Client: The target is a PABS domain-containing protein from Protostomia: MDSLQKGWFSEAADDFPDQAFSLKVKEVLFDKKSAYQHVLVFQSESYGRVLVLDGRIQLTERDEPFYQEMISFLPLNVHPSPRRVLIIGGGDGGVAREVARHSCVEHVDLVDIDEVVLEASKQFLPFTASGLSHPKVTVHVEDGFQFLKKARTQKYDVVITDSTDPGGTFT

The starting nanobody, numbered sequentially along its chain: DVQLVESGGGVVQPGGSLRLSCVASGYTSSLAFMGWYRQAPGKEREKVAHIDHNGVTTYADSAKGRFTISRDESKNTVYLQMNSLRPEDTAAYYCRAWAYLLKKSYWGQGTLVTVSS

This is the structural model for those sequences.
Amino acid sequence: MDSLQKGWFSEAADDFPDQAFSLKVKEVLFDKKSAYQHVLVFQSESYGRVLVLDGRIQLTERDEPFYQEMISFLPLNVHPSPRRVLIIGGGDGGVAREVARHSCVEHVDLVDIDEVVLEASKQFLPFTASGLSHPKVTVHVEDGFQFLKKARTQKYDVVITDSTDPGGTFT
Amino acid sequence: DVQLVESGGGVVQPGGSLRLSCVASGYTSSLAFMGWYRQAPGKEREKVAHIDHNGVTTYADSAKGRFTISRDESKNTVYLQMNSLRPEDTAAYYCRAWAYLLKKSYWGQGTLVTVSS
């Protein structure tokens, strides 16, 4: 699939074989293949800045606040008093930003294997990357599975997975 | 977390017109496509028309020239204007939407259109 052609970025819609979600590209801001995935950030004509991982849109400046709030808010509100939160993935910082705003939350560990996502987000996505520098947030660049094995005592009240698959689940 | 509610179906004579509406509610900010599908008795559900986030429309061959899809300014409501209706247009008509950040599609409950003389 040709995801970036002639000033357009396109992502094929699941279950819509003849449709693609297409955004006009004003400027490519970051384009690098990490050890794990292709990381693209571009300025769109009408959706603001856009983060793409392996050809799939992860956020747009226009729509990320509602999305990030929704996927963080559900697991946080199920727990009566969430003080320690683990985020697996989410290297753009958007979920961390929303989680850190919760008054009960005292500490957030964010684990993303791909430091290139962190780099691109800090440089070009300040509206989400503010979550990476929040005083409550500690960022770890490592494998999320290995991180969980080391934290076998399970001191987290909520674990959120922010990946290319549909949203995180409460565990 | 997205709900689609169709309306406007009914019984009409051949050559007549109907206007279907679909109202989206809930998490609607990232809806990329909305469209209409139909399913006649004993047949598989098929595309009728789509409208994307840029206002670009597409139609099944059976709908071209007779049906027009449109979307309101809020982009939460989509319409299907059906003209020159034929008995073979008799079906349940379903609204469908796709949310590009959730990577998920949604269906309405359907509205029945019957074209009979």
């Amino acid at each position: 699939m040709d995801s970036l052609q002639k000033g357009w970025f396109s992502e094929a819609a699941d279950d819509f074989p003849d449709q693609a979600f297409s955004l006009k590209v004003k400027e490519v801001l970051f384009d690098k293949k990490s050890a794990y995935q292709h990381v693209l950030v571009f300025q769109s004509e009408s959706y603001g800045r856009v983060l793409v991982l392996d050809g799939r849109i992860q956020l747009t400046e226009r729509d990320e606040p509602f999305y990030q709030e929704m996927i963080s808010f559900l697991p946080l509100n199920v727990h009566p008093s969430p003080r320690r939160v683990l985020i697996i993935g989410g290297g753009d910082g958007g979920v961390a930003r929303e989680v850190a705003r919760h008054s009960c939350v005292e500490h957030v560990d964010l684990v993303d294997i791909d430091e290139v996502v962190l780099e691109a987000s800090k440089q070009f996505l300040p509206f989400t990357a503010s979550g990476l520098s929040h005083p409550k947030v500690t960022v770890h660049v490592e494998d999320g599975f290995q991180f969980l094995k080391k934290a076998r005592t399970q001191k987290y009240d909520v674990v959120i997975t922010d990946s290319t698959d549909p949203g995180g689940t409460f565990t | 977390d997205v709900q689609l509610v169709e309306s406007g179906g009914g019984v009409v004579q051949p050559g007549g017109s109907l206007r279907l509406s679909c109202v989206a509610s809930g998490y609607t900010s990232s809806l990329a496509f909305m469209g209409w599908y139909r399913q006649a008795p004993g047949k598989e559900r098929e595309k009728v028309a789509h409208i994307d986030h840029n206002g670009v429309t597409t139609y099944a061959d059976s709908a071209k020239g007779r049906f027009t899809i449109s979307r309101d300014e809020s982009k939460n409501t989509v319409y299907l204007q059906m003209n020159s209706l034929r008995p073979e247009d008799t079906a349940a008509y379903y609204c469908r939407a796709w949310a590009y950040l959730l990577k998920k599609s949604y269906w309405g409950q359907g509205t029945l259109v019957t074209v009979s003389s």

Consultant: All the structures and binding effects here are computed predictions, not measurements.

Client: What's the predicted effect of Y100→S on binding?

Consultant: Strongly negative. In the binder's CDR3, Y100 lies against target F21, Y47, I57, T60 and D63, hydrogen-bonding to T60 and D63. With serine, no reliable binding arrangement emerges, suggesting that the large ring is an anchor.

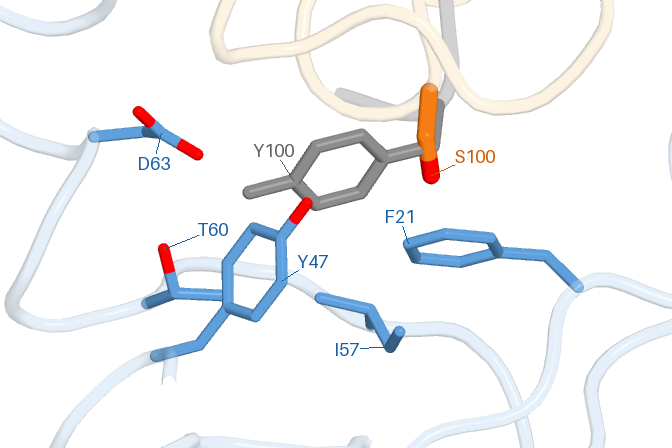
Y100→S beside target F21, Y47, I57, T60 and D63, with the old side chain gray, the new orange and the target blue. Only one of the repeated predictions is pictured each time, with dashes for its possible hydrogen bonds; some don't hold up in repeat predictions, and the text doesn't count them.

Client: Tell me whether W98→Y with K104→E gains or loses affinity.

Consultant: It gains predicted affinity, and both CDR3 mutations are kept. Tyrosine retains tryptophan's contacts with target A13 and F16 but loses F21, while neither residue at 104 steadily touches the target. The contacts don't explain the gain, and neither mutation can be credited alone.

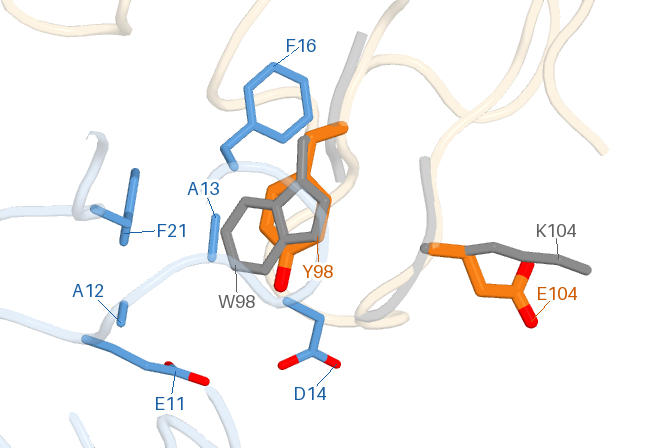
W98→Y and K104→E, with target A13, F16 and F21.

Client: What happens if we go with Y100→F and L101→F?

Consultant: Predicted binding gets much weaker. Binder F100 loses tyrosine's hydrogen bonds and sits against target E11 and F21. Its neighbor at 101 leaves target L59, D63 and Y67 for F21, I57 and T60, so CDR3 appears to be seated differently.

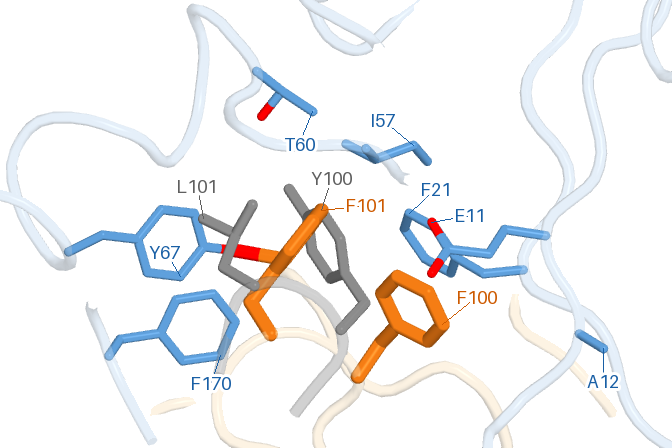
Y100→F and L101→F, with target E11, F21, I57, T60 and Y67.

Client: Verdict on Y100→F alone?

Consultant: Detrimental, by prediction. The ring still meets target F21, Y47, I57 and T60, but the hydrogen bonds to T60 and D63 vanish. Phenylalanine lacks only tyrosine's hydroxyl, so that group probably matters.

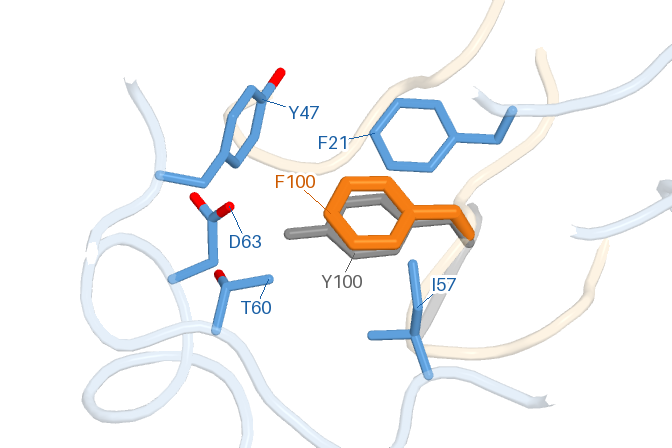
Y100→F, with target F21, Y47, I57, T60 and D63.

Client: Does F33→I with H53→N reduce binding?

Consultant: No, it increases predicted binding, and both join the best design so far. In CDR1, isoleucine keeps target F16 and Q19 while giving up A13, A20 and F21. In CDR2, asparagine preserves histidine's F21 contact and S22 backbone hydrogen bond, and trades packing against Y47 for a hydrogen bond. Smaller residues may fit better here, though their contributions can't be separated.

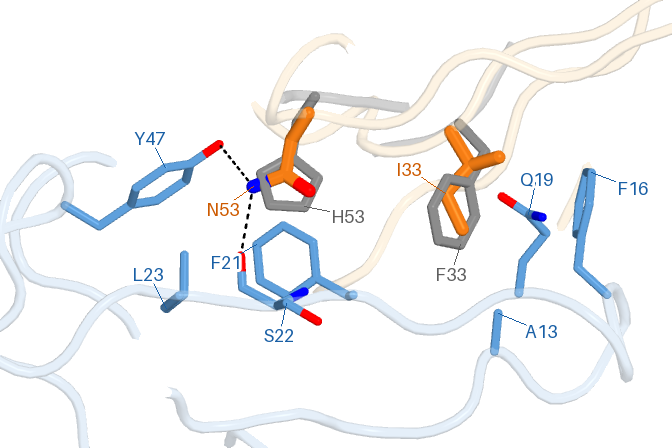
F33→I and H53→N, with target F16, Q19, F21, S22 and Y47.

Client: What's the effect of S29→R with N53→G?

Consultant: Strongly negative in the prediction. In CDR1, the backbone of S29 hydrogen-bonds to target R62, whereas arginine finds no lasting partner. Glycine at 53 loses the bonds to target S22 and Y47 and only grazes F21 and Y47. Either loss could be responsible.

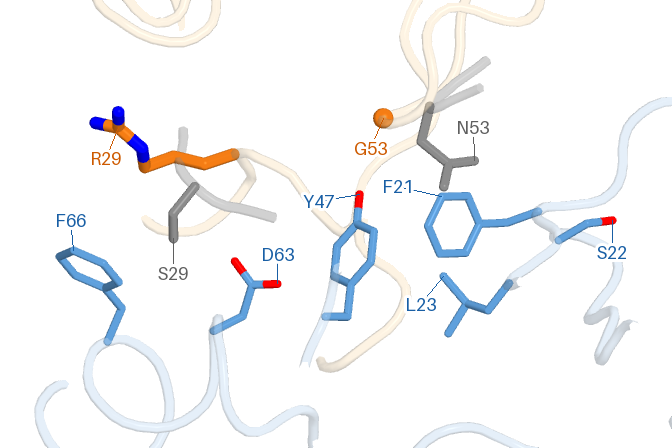
S29→R and N53→G, with target F21, S22, Y47 and D63.

Client: Tell me whether Y100→F gains or loses affinity in the best design so far.

Consultant: It loses predicted affinity. This time the ring keeps all of tyrosine's packing partners, including target D63, yet cannot hydrogen-bond to T60 or D63. That strengthens the case for the hydroxyl.

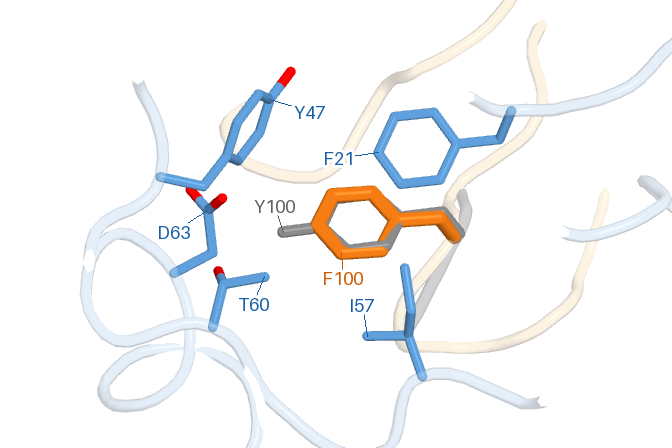
Y100→F, with target F21, Y47, I57, T60 and D63.

Client: What happens with S105→E?

Consultant: Binding is predicted to weaken. This CDR3 serine hydrogen-bonds to target D15 and touches F16. Glutamate forfeits those bonds and puts a negative charge beside D15, where repulsion is likely.

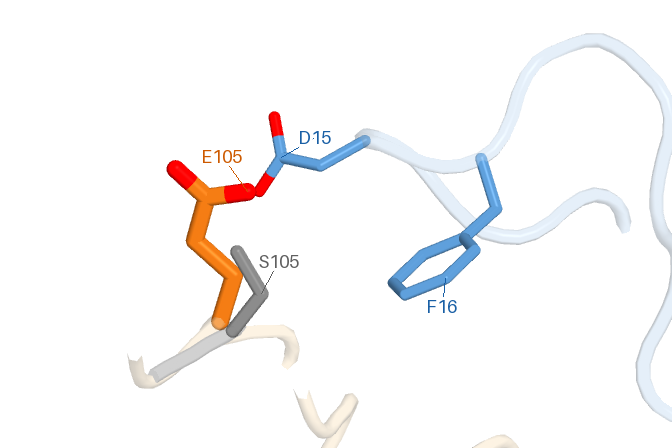
S105→E, with target D15 and F16.

Client: Verdict on A32→G?

Consultant: Neutral in the prediction, so alanine stays. This CDR1 residue rests on target F21, which glycine scarcely reaches. The methyl group apparently adds little.

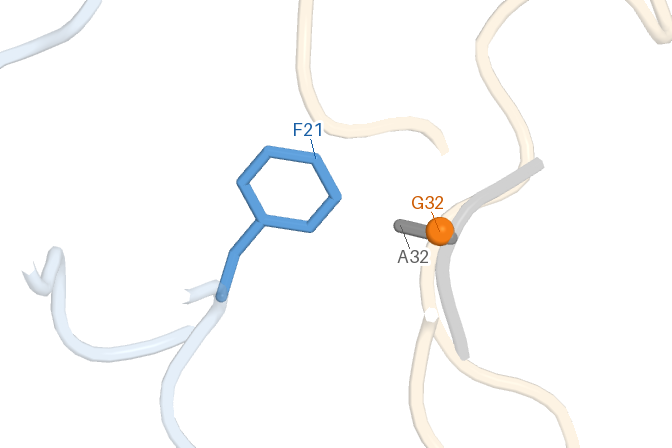
A32→G, with target F21.

Client: Does R96→N with A97→V reduce binding?

Consultant: Yes, predicted binding falls sharply. At the base of CDR3, R96 lies against target D15 and F16 and hydrogen-bonds to the D15 backbone, while A97 just brushes F16. Neither replacement holds a contact, and the binder shifts. Losing a long, positive side chain beside an acidic loop is a plausible cause, but valine may contribute.

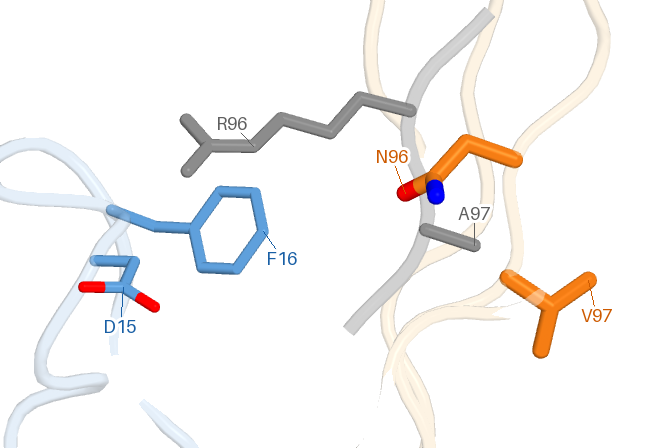
R96→N and A97→V, with target D15 and F16.

Client: What's the effect of Y27→M with A97→L?

Consultant: Strongly negative, as modelled. Y27 in CDR1 covers F66, Y67 and M70 on a target helix, while methionine reaches only F66. Leucine at 97 makes no stable contact, and the binder moves again. Enlarging A97 may disturb CDR3, but this step doesn't isolate that.

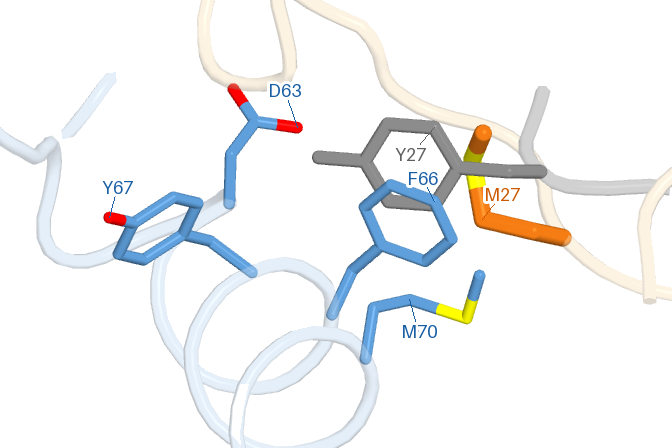
Y27→M, with target F66, Y67 and M70.

Client: Tell me whether R96→I with L101→F gains or loses affinity.

Consultant: It loses a great deal of predicted affinity. Binder R96 had engaged target D15 and F16, and L101 had nestled against L59, D63 and Y67. With both replaced, the complex has no dependable modelled arrangement, so the blame can't be divided.

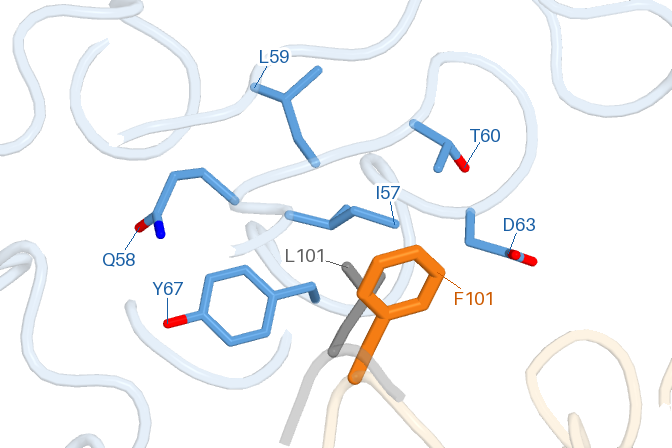
L101→F, with target L59, D63 and Y67.

Client: What happens if we go with N53→I?

Consultant: Predicted binding gets weaker. Isoleucine still touches target F21, but loses the hydrogen bonds to Y47 and the S22 backbone. This strand edge seems to prefer a polar partner, as both histidine and asparagine are.

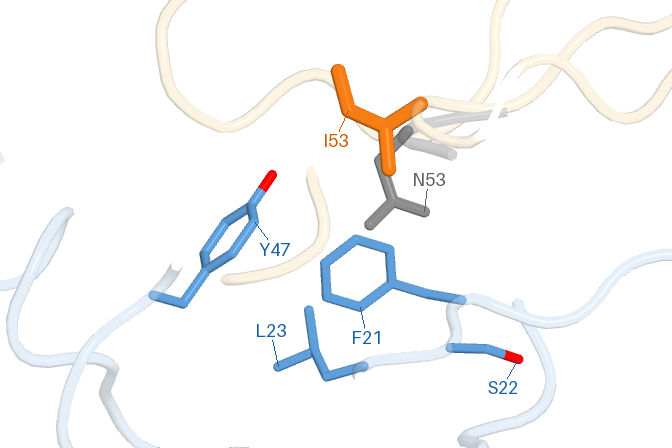
N53→I, with target F21, S22 and Y47.

Client: Verdict on Y98→L with L102→I?

Consultant: Predicted to be very detrimental. Leucine at 98 keeps target F16 but loses A13. Farther along CDR3, isoleucine at 102 retains target Y67 and M70. That points tentatively to position 98, though isoleucine's different branching could matter too.

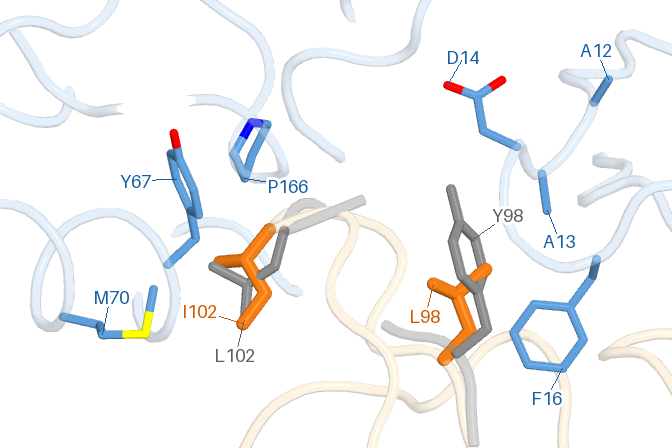
Y98→L and L102→I, with target A13, F16, Y67 and M70.

Client: Does N53→G with Y98→K reduce binding?

Consultant: Yes, greatly, in the prediction. Glycine gives up asparagine's hold on target F21, S22 and Y47. Lysine trades target A13 for F21 and keeps F16, bringing a charge into largely nonpolar surroundings. Both could hurt.

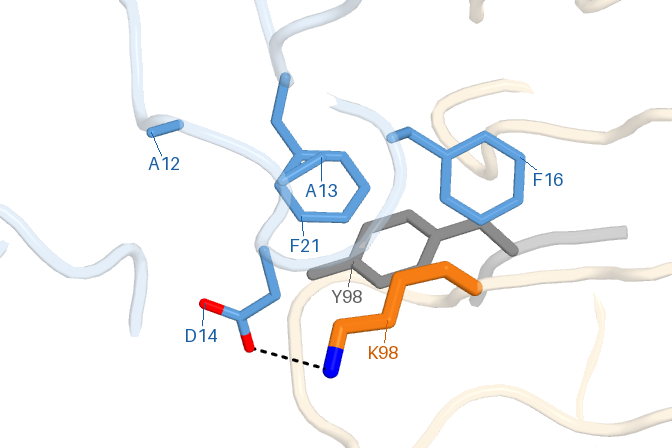
Y98→K, with target A13, F16 and F21.

Client: What's the effect of Y98→M by itself?

Consultant: Strongly negative for predicted binding. Methionine touches target A13 and F16 just as tyrosine does, so contact partners alone don't explain it. A flat, rigid aromatic ring may be what this spot needs, which fits tryptophan and tyrosine faring better than the variants with leucine, lysine or methionine.

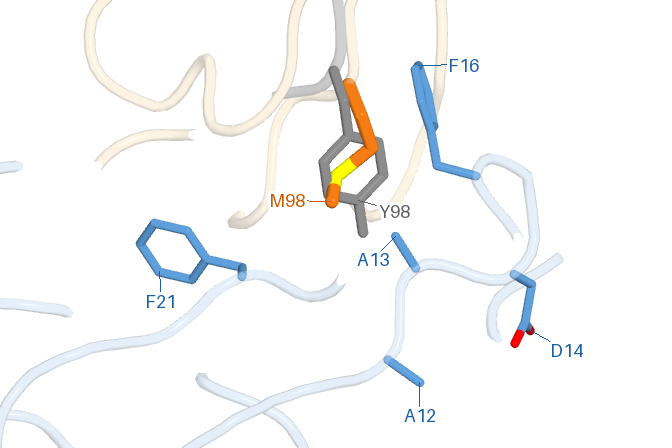
Y98→M, with target A13 and F16.

Client: Tell me whether M34→A gains or loses affinity.

Consultant: It gains predicted affinity and is carried forward. This CDR1 methionine has no persistent target contact, and alanine only skims target F16. However, binder R96 gains a salt bridge to target D15, and S105 gains a hydrogen bond to the D15 backbone. The benefit is probably indirect, with reduced bulk letting CDR3 settle against that loop.

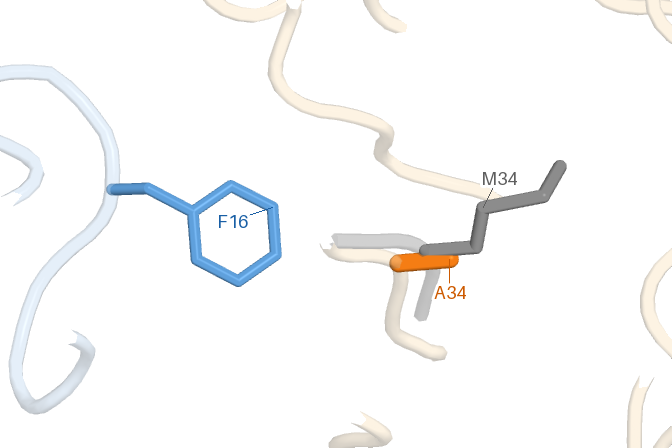
M34→A, with target F16.

Client: What happens with H50→R and Y100→H?

Consultant: Binding is expected to weaken. In CDR2, arginine keeps target F16 and Q19 but swaps a hydrogen bond with Q19 for one to the P17 backbone. Histidine at 100 retains target F21 and the D63 hydrogen bond, yet loses Y47, I57 and T60. The smaller ring may underfill the site, though arginine's share is unknown.

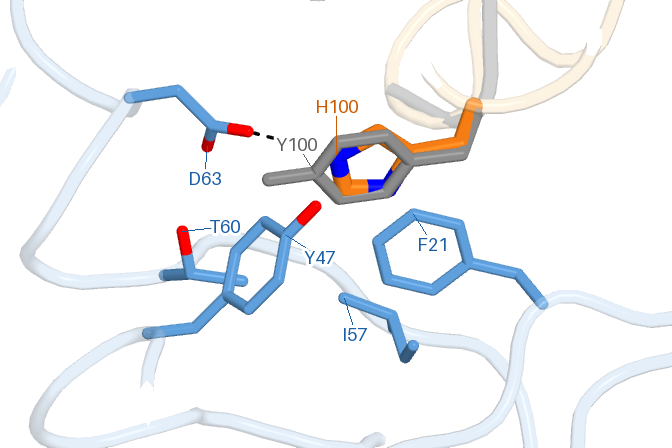
Y100→H, with target F21, Y47, I57, T60 and D63.

Client: Which design comes out best overall?

Consultant: The one carrying F33→I, M34→A, H53→N, W98→Y and K104→E. It is predicted to bind far better than the start, with a confidently modelled interface: DVQLVESGGGVVQPGGSLRLSCVASGYTSSLAIAGWYRQAPGKEREKVAHIDNNGVTTYADSAKGRFTISRDESKNTVYLQMNSLRPEDTAAYYCRAYAYLLKESYWGQGTLVTVSS

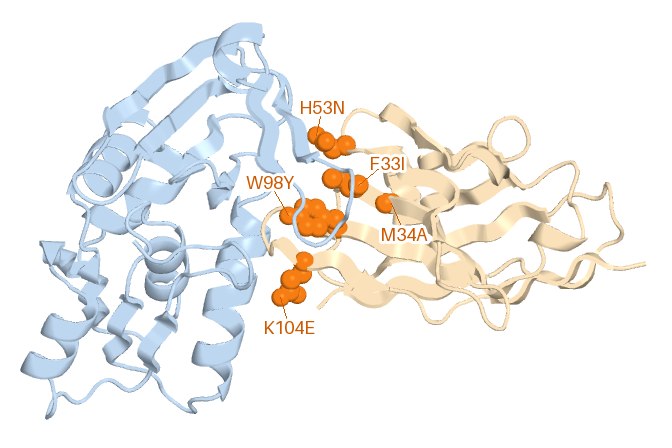
The final complex, with the target pale blue, the binder pale orange and side chains that differ from the start as orange spheres.

Client: So what does this target want from a binder?

Consultant: The predictions favor an interface led by CDR3. They want tyrosine at binder position 100, its ring against target F21, Y47 and I57 and its hydroxyl bonding to T60 and D63. They also favor an aromatic ring at 98 against A13 and F16, a small neutral hydrogen-bonder at 105 beside D15, and a polar residue at 53 facing the S22 backbone. Alanine is preferred to methionine at 34, while 32 tolerates glycine.

Support is less direct for binder R96 at target D15, for I33 at F16 and Q19, and for Y27, L101 and L102 along the helix bearing Y67 and M70, since these change only in pairs. Binder K103 forms a modelled salt bridge with target E11 but is never varied.

The predictions argue against losing the ring or hydroxyl at 100, nonaromatic residues at 98, an acid at 105 and a purely hydrophobic residue at 53. More tentatively, they disfavor replacing R96, enlarging A97 or putting phenylalanine at 101.